# Side-chain variants of a nanobody against a TfoX N-terminal domain protein

The target was a TfoX N-terminal domain-containing protein from Enterobacterales, although the sequence used may cover only one domain. Its modelled binding site comprised several strands, their adjoining loops and part of a helix near the C-terminus.

Target sequence: MPVYDELTQYILDQIAPLGRFAVRRMFGCTALFHDGLMVLLIDPAGRLFLKTDADSLSRFTAAGCEPFTYTRRGADGTMKAVALSFYTLPDALLEDQEALIAWVRSAIDAAKRADHGKKRAARPPRPAAG

Starting nanobody (VHH): EVQLVESGGGLVQPGRSLTLSCAASGFTFSLSLMGWYRQAPGKQRELVAAILEARTEYADSVKGRFTISRDNAKNSIYLQMNSLRPEDTALYYCARILYSISGGEYNYWGQGTQVTVSS

The predicted pose of the binder on its target:
């Protein structure tokens, strides 16, 4: 059984009713995947970010949440700030399991909508049995 | 259906460069976690570079030498490989990356393109 840091383990325990999550180190973060899709990031400072899309974004912006941003070198050699479609979790949700589950469920739904932009073509392949 | 077609592999001398390309179809490319893996003879397939939207990640062995990029208008990712070494010799695969709870990957794979670095 893998051992995670205290925050990651706490989050996994709180959202366990949503099912199981794969955990990977990625993009300098701890990334949580549900059904193969990235839904939650935990940065080194311990901030949580949830996957958003056009349908869910207004809830995050209305709560004052901010996008996950980073700096990368642009094609012209200058450094540019770039945002991902992941937004901070409101701090109050960390202690409200029912609300946390609801917001993480919205992240799962957003990831599924993005994945199903071309219907179910994105499902994992099966061995060529027939 | 998901299709991934790699190209750009070949035989090159150490210290030279190659650019690999991967054309993707059958899914929402711009929002997908994509990557390049490689497999040398007798070794496990390993992640070389990954990209989500514009955020990138690299294996330690290729940092500073390889650059992954994407062009959403062409539904393509690229791997610029500079300062190639004999140990970079491998079959390189484009992948749409899906991580499972079981610790495995349910990636969609291309057929691979061979890169051989030999003096």

All structures and binding outcomes described here were computational predictions, and none came from an assay. Residues are numbered sequentially along each chain, without an antibody numbering scheme. Every mutation was in the binder, and each mutant was made from, and compared with, the best design so far.

## N107V

Asn107, in the binder's third complementarity-determining region (CDR3), had no steady contact with the target and was replaced by valine. According to the prediction, the mutant bound far worse than the starting design. It could not be placed reliably on the target. The contacts did not explain the loss, although a β-branched residue may have altered the loop's shape.

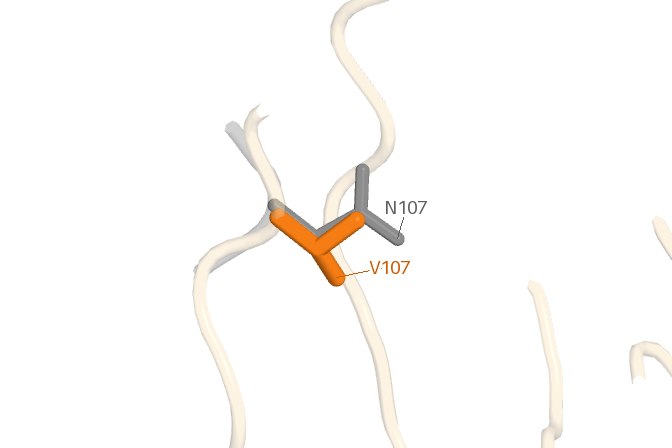
N107V, with the old side chain gray and the new one orange; target residues, otherwise blue, are too distant to be drawn. In every panel, a dashed line is a polar contact in that particular model; only those that persist from model to model count as bonds in the text.

## R96Y+S100P

Two CDR3 residues were changed together: Arg96, which formed a salt bridge with target Asp115, and Ser100, which grazed target Ala22 and Arg24. The predicted change in binding was a large decrease. No dependable arrangement of the complex emerged. Either losing the charge pair or constraining the backbone with proline could have been responsible.

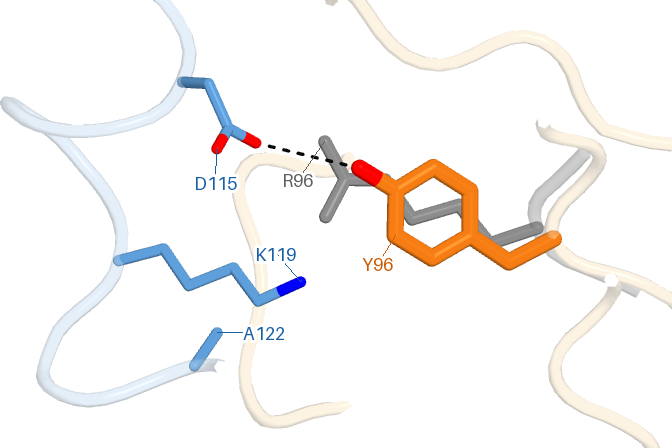
R96Y beside target Asp115, Lys119 and Ala122.

## L31I+A50K

Leu31 in CDR1, which rested against target Ala114, became isoleucine, while Ala50 in CDR2, which just reached target Met26 and Phe27, became lysine. The pair was predicted to reduce affinity sharply, and the binder's position became uncertain. A long, charged side chain may have fitted poorly beside two hydrophobic target residues, but this mutant alone could not separate the mutations.

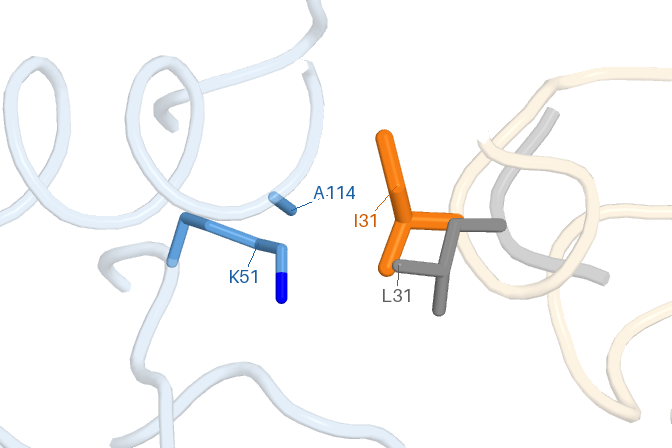
L31I beside target Lys51 and Ala114.

## E53I+R55L

This mutant made two charged CDR2 residues aliphatic. Glu53 had lain against target Leu84 and hydrogen-bonded to the side chain and backbone of target Ser85. Arg55 had contacted target Phe27, Tyr70 and Leu84, with hydrogen bonds to the Phe27 backbone and, through its own backbone, to Tyr70.

According to the prediction, the mutant bound far worse than the starting design. No well-defined complex was obtained. The loss of side-chain hydrogen bonds was a plausible cause, without singling out either position.

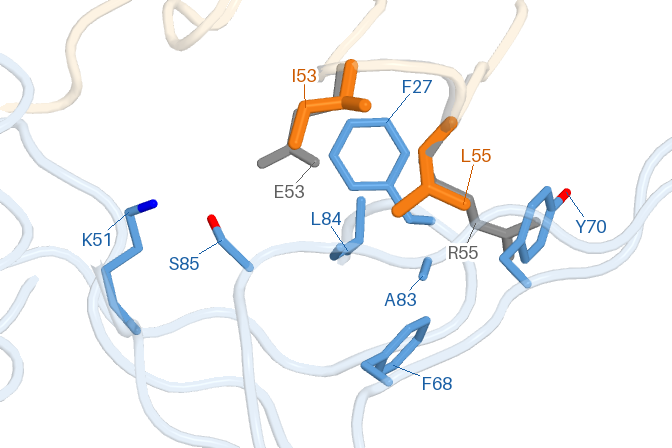
E53I+R55L among target Phe27, Lys51, Tyr70, Leu84 and Ser85.

## G103W

Gly103 in CDR3, whose backbone hydrogen-bonded to target Arg24, was replaced by tryptophan. The computed effect on binding was a decrease, so the starting design was kept. The mutant's placement was too uncertain to assign contacts. Glycine permits backbone angles that other residues disfavor, and the loop may have needed that freedom or lacked room for an indole ring.

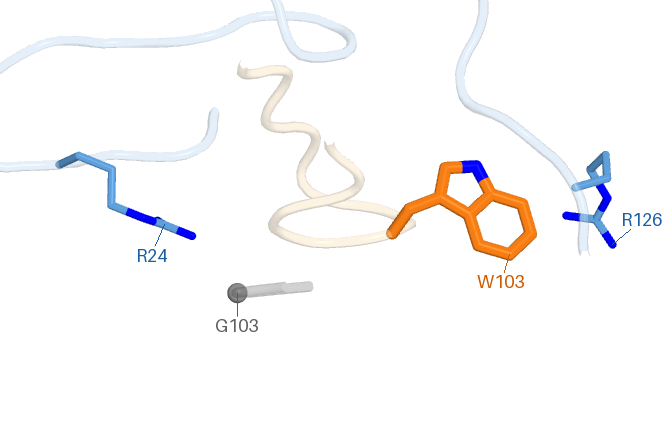
G103W laid onto the earlier design's pose, with target Arg24 and Arg126.

## R55L

Here leucine replaced Arg55 alone, removing the side chain that hydrogen-bonded to the target's Phe27 backbone and lay against Phe27, Tyr70 and Leu84. The mutation was predicted to enhance affinity and was carried forward.

Leu55 kept all three packing partners and the backbone hydrogen bond to target Tyr70, but not the bond to Phe27. The binder shifted, so that its Ala54 settled against Tyr70 and its Gly103 lost the bond to target Arg24. Leucine probably suited this hydrophobic patch because it covered it without burying a charge. By implication, the loss with E53I+R55L depended on replacing Glu53.

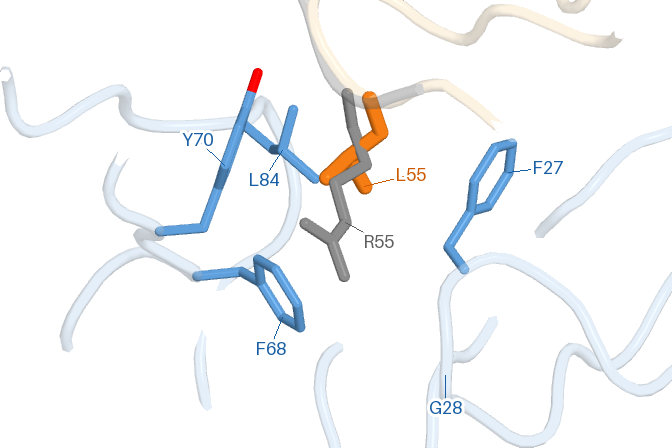
R55L among target Phe27, Phe68, Tyr70 and Leu84.

## S100F+I101E

In CDR3, phenylalanine replaced Ser100, which had only brushed target Ala22 and Arg24, and glutamate replaced Ile101, which had lain along target Arg20, Phe21 and Ala22. According to the prediction, this mutant bound better than the R55L design, and both mutations were retained.

Phe100 packed against target Asp35, Gly36 and Pro124, while Glu101 kept contact with target Arg20 and Phe21. The ring may have buried surface that serine could not reach, and the acid may have complemented Arg20, but neither contribution was isolated.

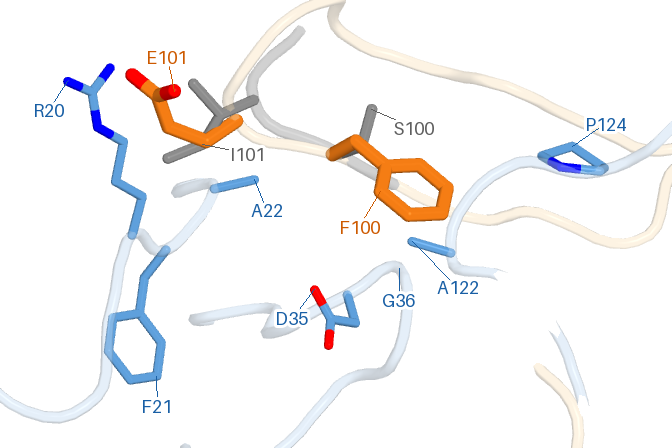
S100F+I101E with target Arg20, Phe21, Asp35, Gly36 and Pro124.

## L55W+E101T

Leu55, which contacted target Phe27, Tyr70 and Leu84, became tryptophan, and Glu101, which contacted target Arg20 and Phe21, became threonine. Predicted binding was essentially unchanged, and the pair was not adopted.

Trp55 additionally reached target Cys29, Leu41 and Phe68 but lacked the backbone hydrogen bond to Tyr70. Thr101 added contact with target Ala22. The wider packing may have been offset by the lost bond, or the two mutations may have had opposing effects.

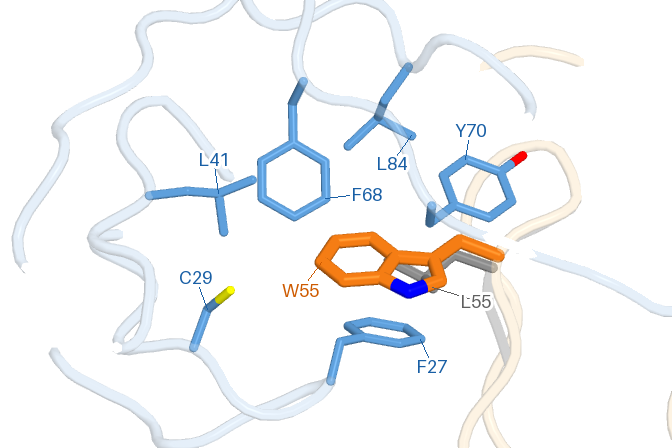
L55W among target Phe27, Cys29, Leu41, Phe68, Tyr70 and Leu84.

## E57W

Tryptophan replaced Glu57 in CDR2, which lay against target Met26 and Phe27 and hydrogen-bonded to the Phe27 backbone. The mutation was predicted to reduce affinity greatly.

Trp57 retained only the packing against Phe27, and the backbones of binder Ala54 and Leu55 lost their bonds to target Tyr70. The glutamate therefore seemed to hold CDR2 in an alignment that a bulky ring could not maintain.

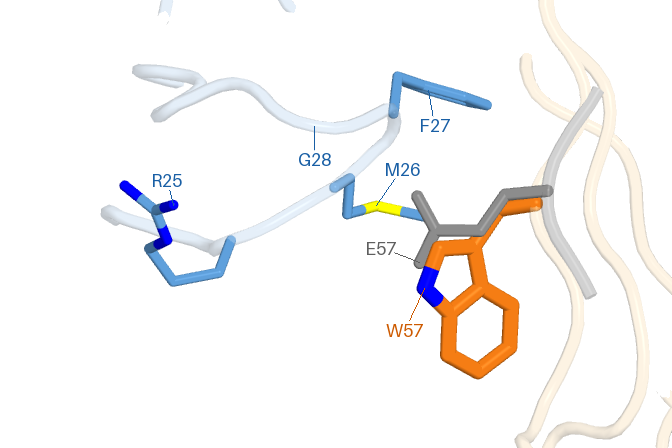
E57W beside target Arg25, Met26, Phe27 and Gly28.

## L33V

Leu33 in CDR1, which sat against target Met26, Phe27 and Phe33, was shortened to valine. According to the prediction, the mutant bound far worse than the best design so far.

Val33 made only glancing contact with those residues and target Met38. Elsewhere, binder Ala50, Leu55 and Tyr106 gained packing, but Leu55 lost its bond to target Tyr70, and binder Phe100 and Tyr108 lost contact with target Pro124. Valine was probably too short to fill this hydrophobic site.

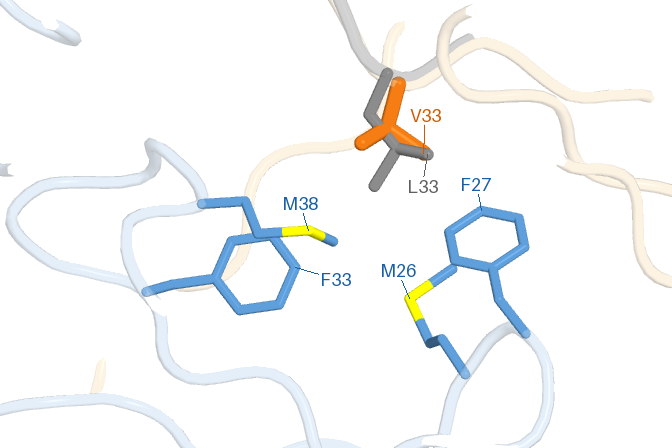
L33V with target Met26, Phe27, Phe33 and Met38.

## F100D+Y108H

Two aromatic CDR3 residues were replaced: Phe100, which covered target Asp35, Gly36 and Pro124, and Tyr108, which also met Pro124. The modelled change in binding was a large decrease.

Asp100 scarcely reached target Ala22, and His108 had no lasting contact. Binder Leu55 also lost its bond to target Tyr70, and binder Glu101 its packing against target Phe21. Reduced aromatic packing and repulsion between Asp100 and target Asp35 were both plausible causes.

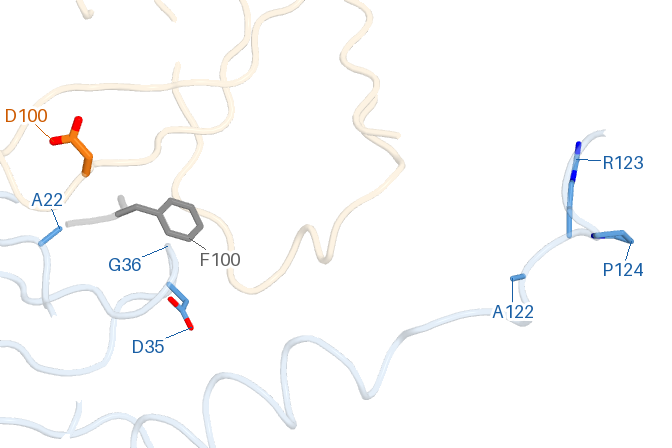
F100D with target Ala22, Asp35, Gly36 and Pro124.

## Y99Q

Glutamine replaced Tyr99 in CDR3, which packed against target Arg24, Met26 and Phe33 and shared a backbone-to-backbone hydrogen bond with target Gly36. The mutation was predicted to weaken affinity severely, and no reliable binding mode was found. A flexible, polar amide was probably a poor substitute for a ring on this largely nonpolar surface.

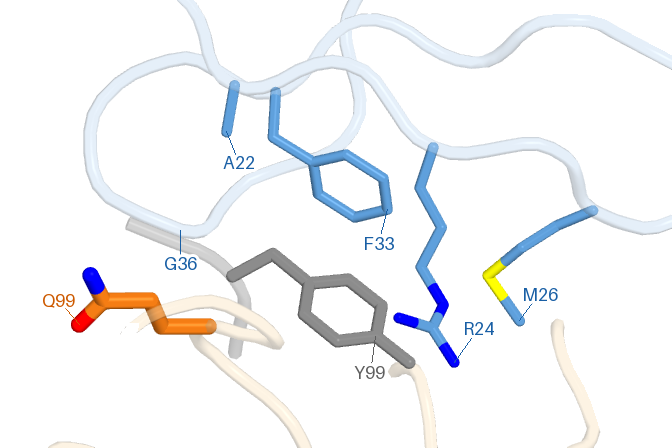
Y99Q with target Arg24, Met26, Phe33 and Gly36.

## Y106N

Tyr106 in CDR3, which leaned on target Pro124, became asparagine. According to the prediction, the mutant bound far worse than the best design so far. Its orientation on the target was unresolved. Aromatic rings stack favorably on proline, but so large a loss suggested that the tyrosine might also have supported the loop.

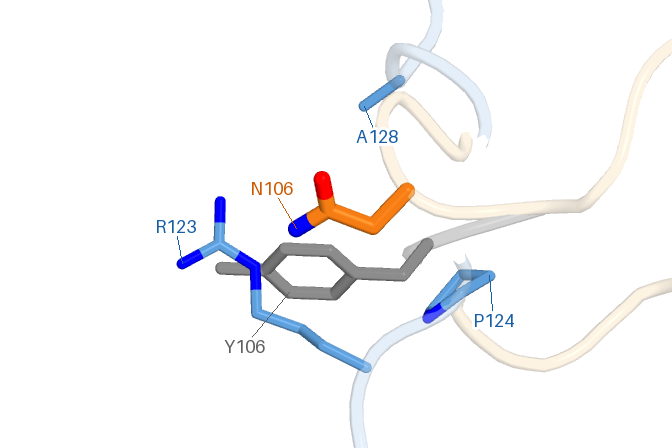
Y106N laid onto the earlier design's pose, with target Arg123, Pro124 and Ala128.

## Y99H

Histidine took the place of Tyr99, whose ring lay against target Arg24, Met26 and Phe33. The computed result was a steep fall in binding, with no trustworthy model of the new contacts. Aromatic character alone appeared insufficient, perhaps because imidazole is smaller and more polar than the tyrosine ring.

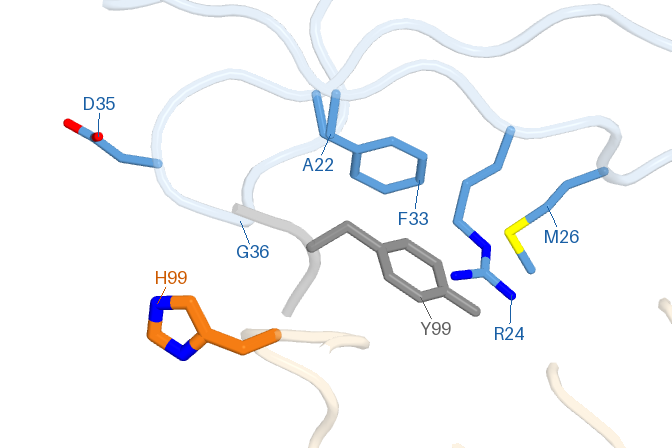
Y99H with target Arg24, Met26, Phe33 and Asp35.

## L31F+Y99R

Leu31, which contacted target Ala114, became phenylalanine, and Tyr99, which contacted target Arg24, Met26, Phe33 and Gly36, became arginine. Together the mutations were predicted to reduce affinity greatly.

Phe31 only skimmed target Ser85 and Ala114, while Arg99 lay against target Asp35 and Gly36 and formed a salt bridge with Asp35. The binder shifted, bringing its Phe100 onto target Arg24 and Met26, but its Leu33 left Met26 and CDR2 lost its backbone bonds to target Tyr70. The new charge pair apparently could not offset this rearrangement, which either mutation might have caused.

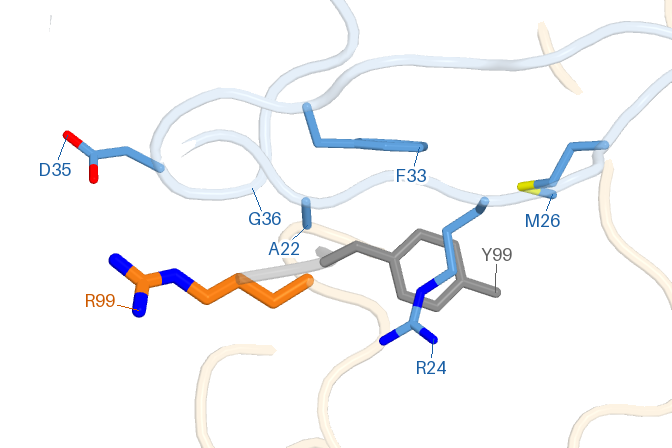
Y99R with target Arg24, Met26, Phe33, Asp35 and Gly36.

## L31I

Leu31, the neighbor of target Ala114, was changed to isoleucine on its own. According to the prediction, the mutant bound about as well as the best design so far, and it was not retained.

Ile31 still met Ala114, while binder Leu55 gained contact with target Phe68 and binder Phe100 lost target Pro124. The isomers seemed interchangeable here, which pointed to A50K as the likelier liability in L31I+A50K, although the backgrounds differed.

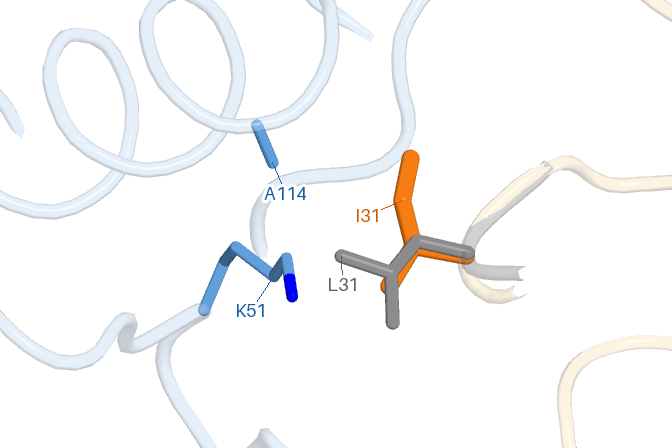
L31I near target Lys51 and Ala114.

## L31V

The same Leu31, resting on target Ala114, was shortened to valine. The predicted change in binding was an increase, and the mutation was carried forward.

Val31 preserved the Ala114 contact, so the contacts did not explain the gain. A compact side chain may have fitted more easily against the target helix than leucine or isoleucine.

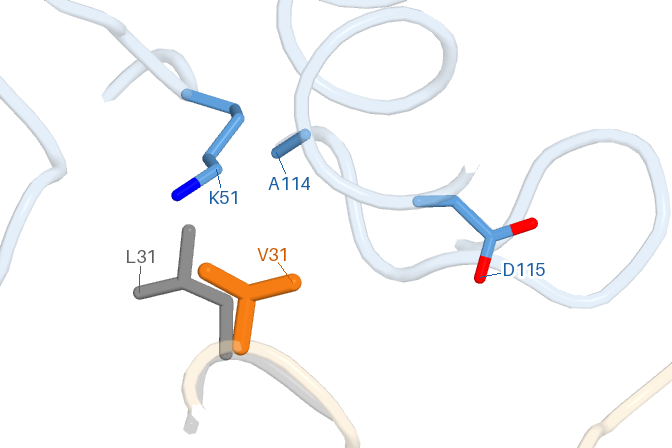
L31V beside target Lys51, Ala114 and Asp115.

## R96N+Y99A

Asparagine replaced Arg96, the salt-bridge partner of target Asp115, and alanine replaced Tyr99, which lay against target Arg24, Met26 and Phe33. The pair was predicted to reduce affinity and was not kept.

Asn96 lost the salt bridge and only grazed target Arg120. Ala99 kept Arg24 and Phe33, lost Met26 and formed a backbone hydrogen bond with target Gly36. Binder Val2 and Tyr108 gained contact with Arg120, while binder Leu52 lost target Leu84. Either mutation could have explained the decline. It was milder than with polar replacements at position 99, hinting that a small nonpolar residue was better tolerated, though in a different background.

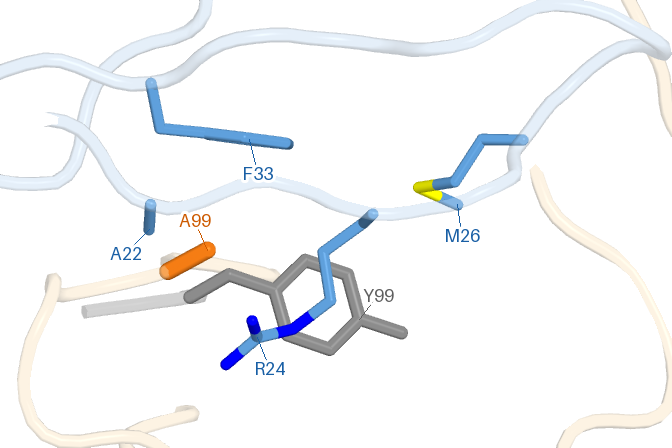
Y99A with target Ala22, Arg24, Met26 and Phe33.

## L31V+R55L+S100F+I101E

The best design overall combined these four mutations. It was predicted to bind far better than the starting nanobody, and its interface was modelled with confidence.

Final sequence: EVQLVESGGGLVQPGRSLTLSCAASGFTFSVSLMGWYRQAPGKQRELVAAILEALTEYADSVKGRFTISRDNAKNSIYLQMNSLRPEDTALYYCARILYFESGGEYNYWGQGTQVTVSS

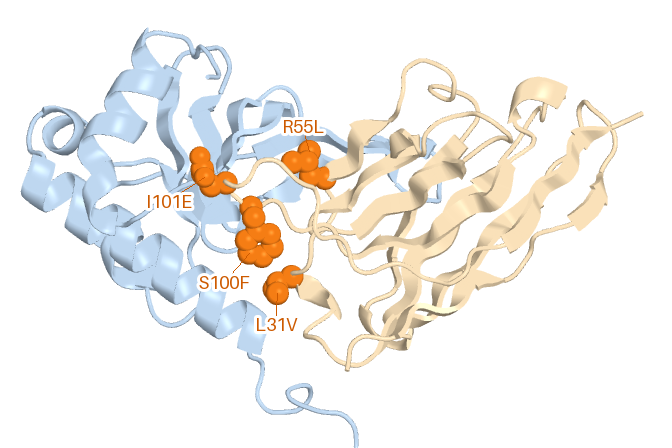
The final complex, with the target pale blue, the binder pale orange and the side chains that differ from the start as orange spheres.

The predictions favored a hydrophobic center on the target's Met26, Phe27, Phe33, Tyr70 and Leu84. The binder covered it with a full-length leucine at position 33, a tyrosine at 99 and a nonpolar residue at 55, alongside Leu52, which was never varied. At position 31, valine was the preferred partner for target Ala114.

Around this center, the favored design kept specific polar contacts: binder Glu53 with target Lys51 and Ser85, Glu57 with the target's Phe27 backbone, Arg96 with target Asp115, and the CDR2 backbone with target Tyr70. Binder Phe100 and Glu101 were favored as a pair, the ring lying on target Asp35 and Gly36 and the acid forming a salt bridge with target Arg20 in the final model.

The predictions disfavored shortening binder Leu33, placing glutamine or histidine at 99, and exchanging the CDR2 glutamates for hydrophobic residues. Lysine at 50 was probably also unfavorable. They further supported keeping binder Gly103, Tyr106 and Asn107, where the replacements tried lowered computed binding even though the original residues had little or no contact with the target.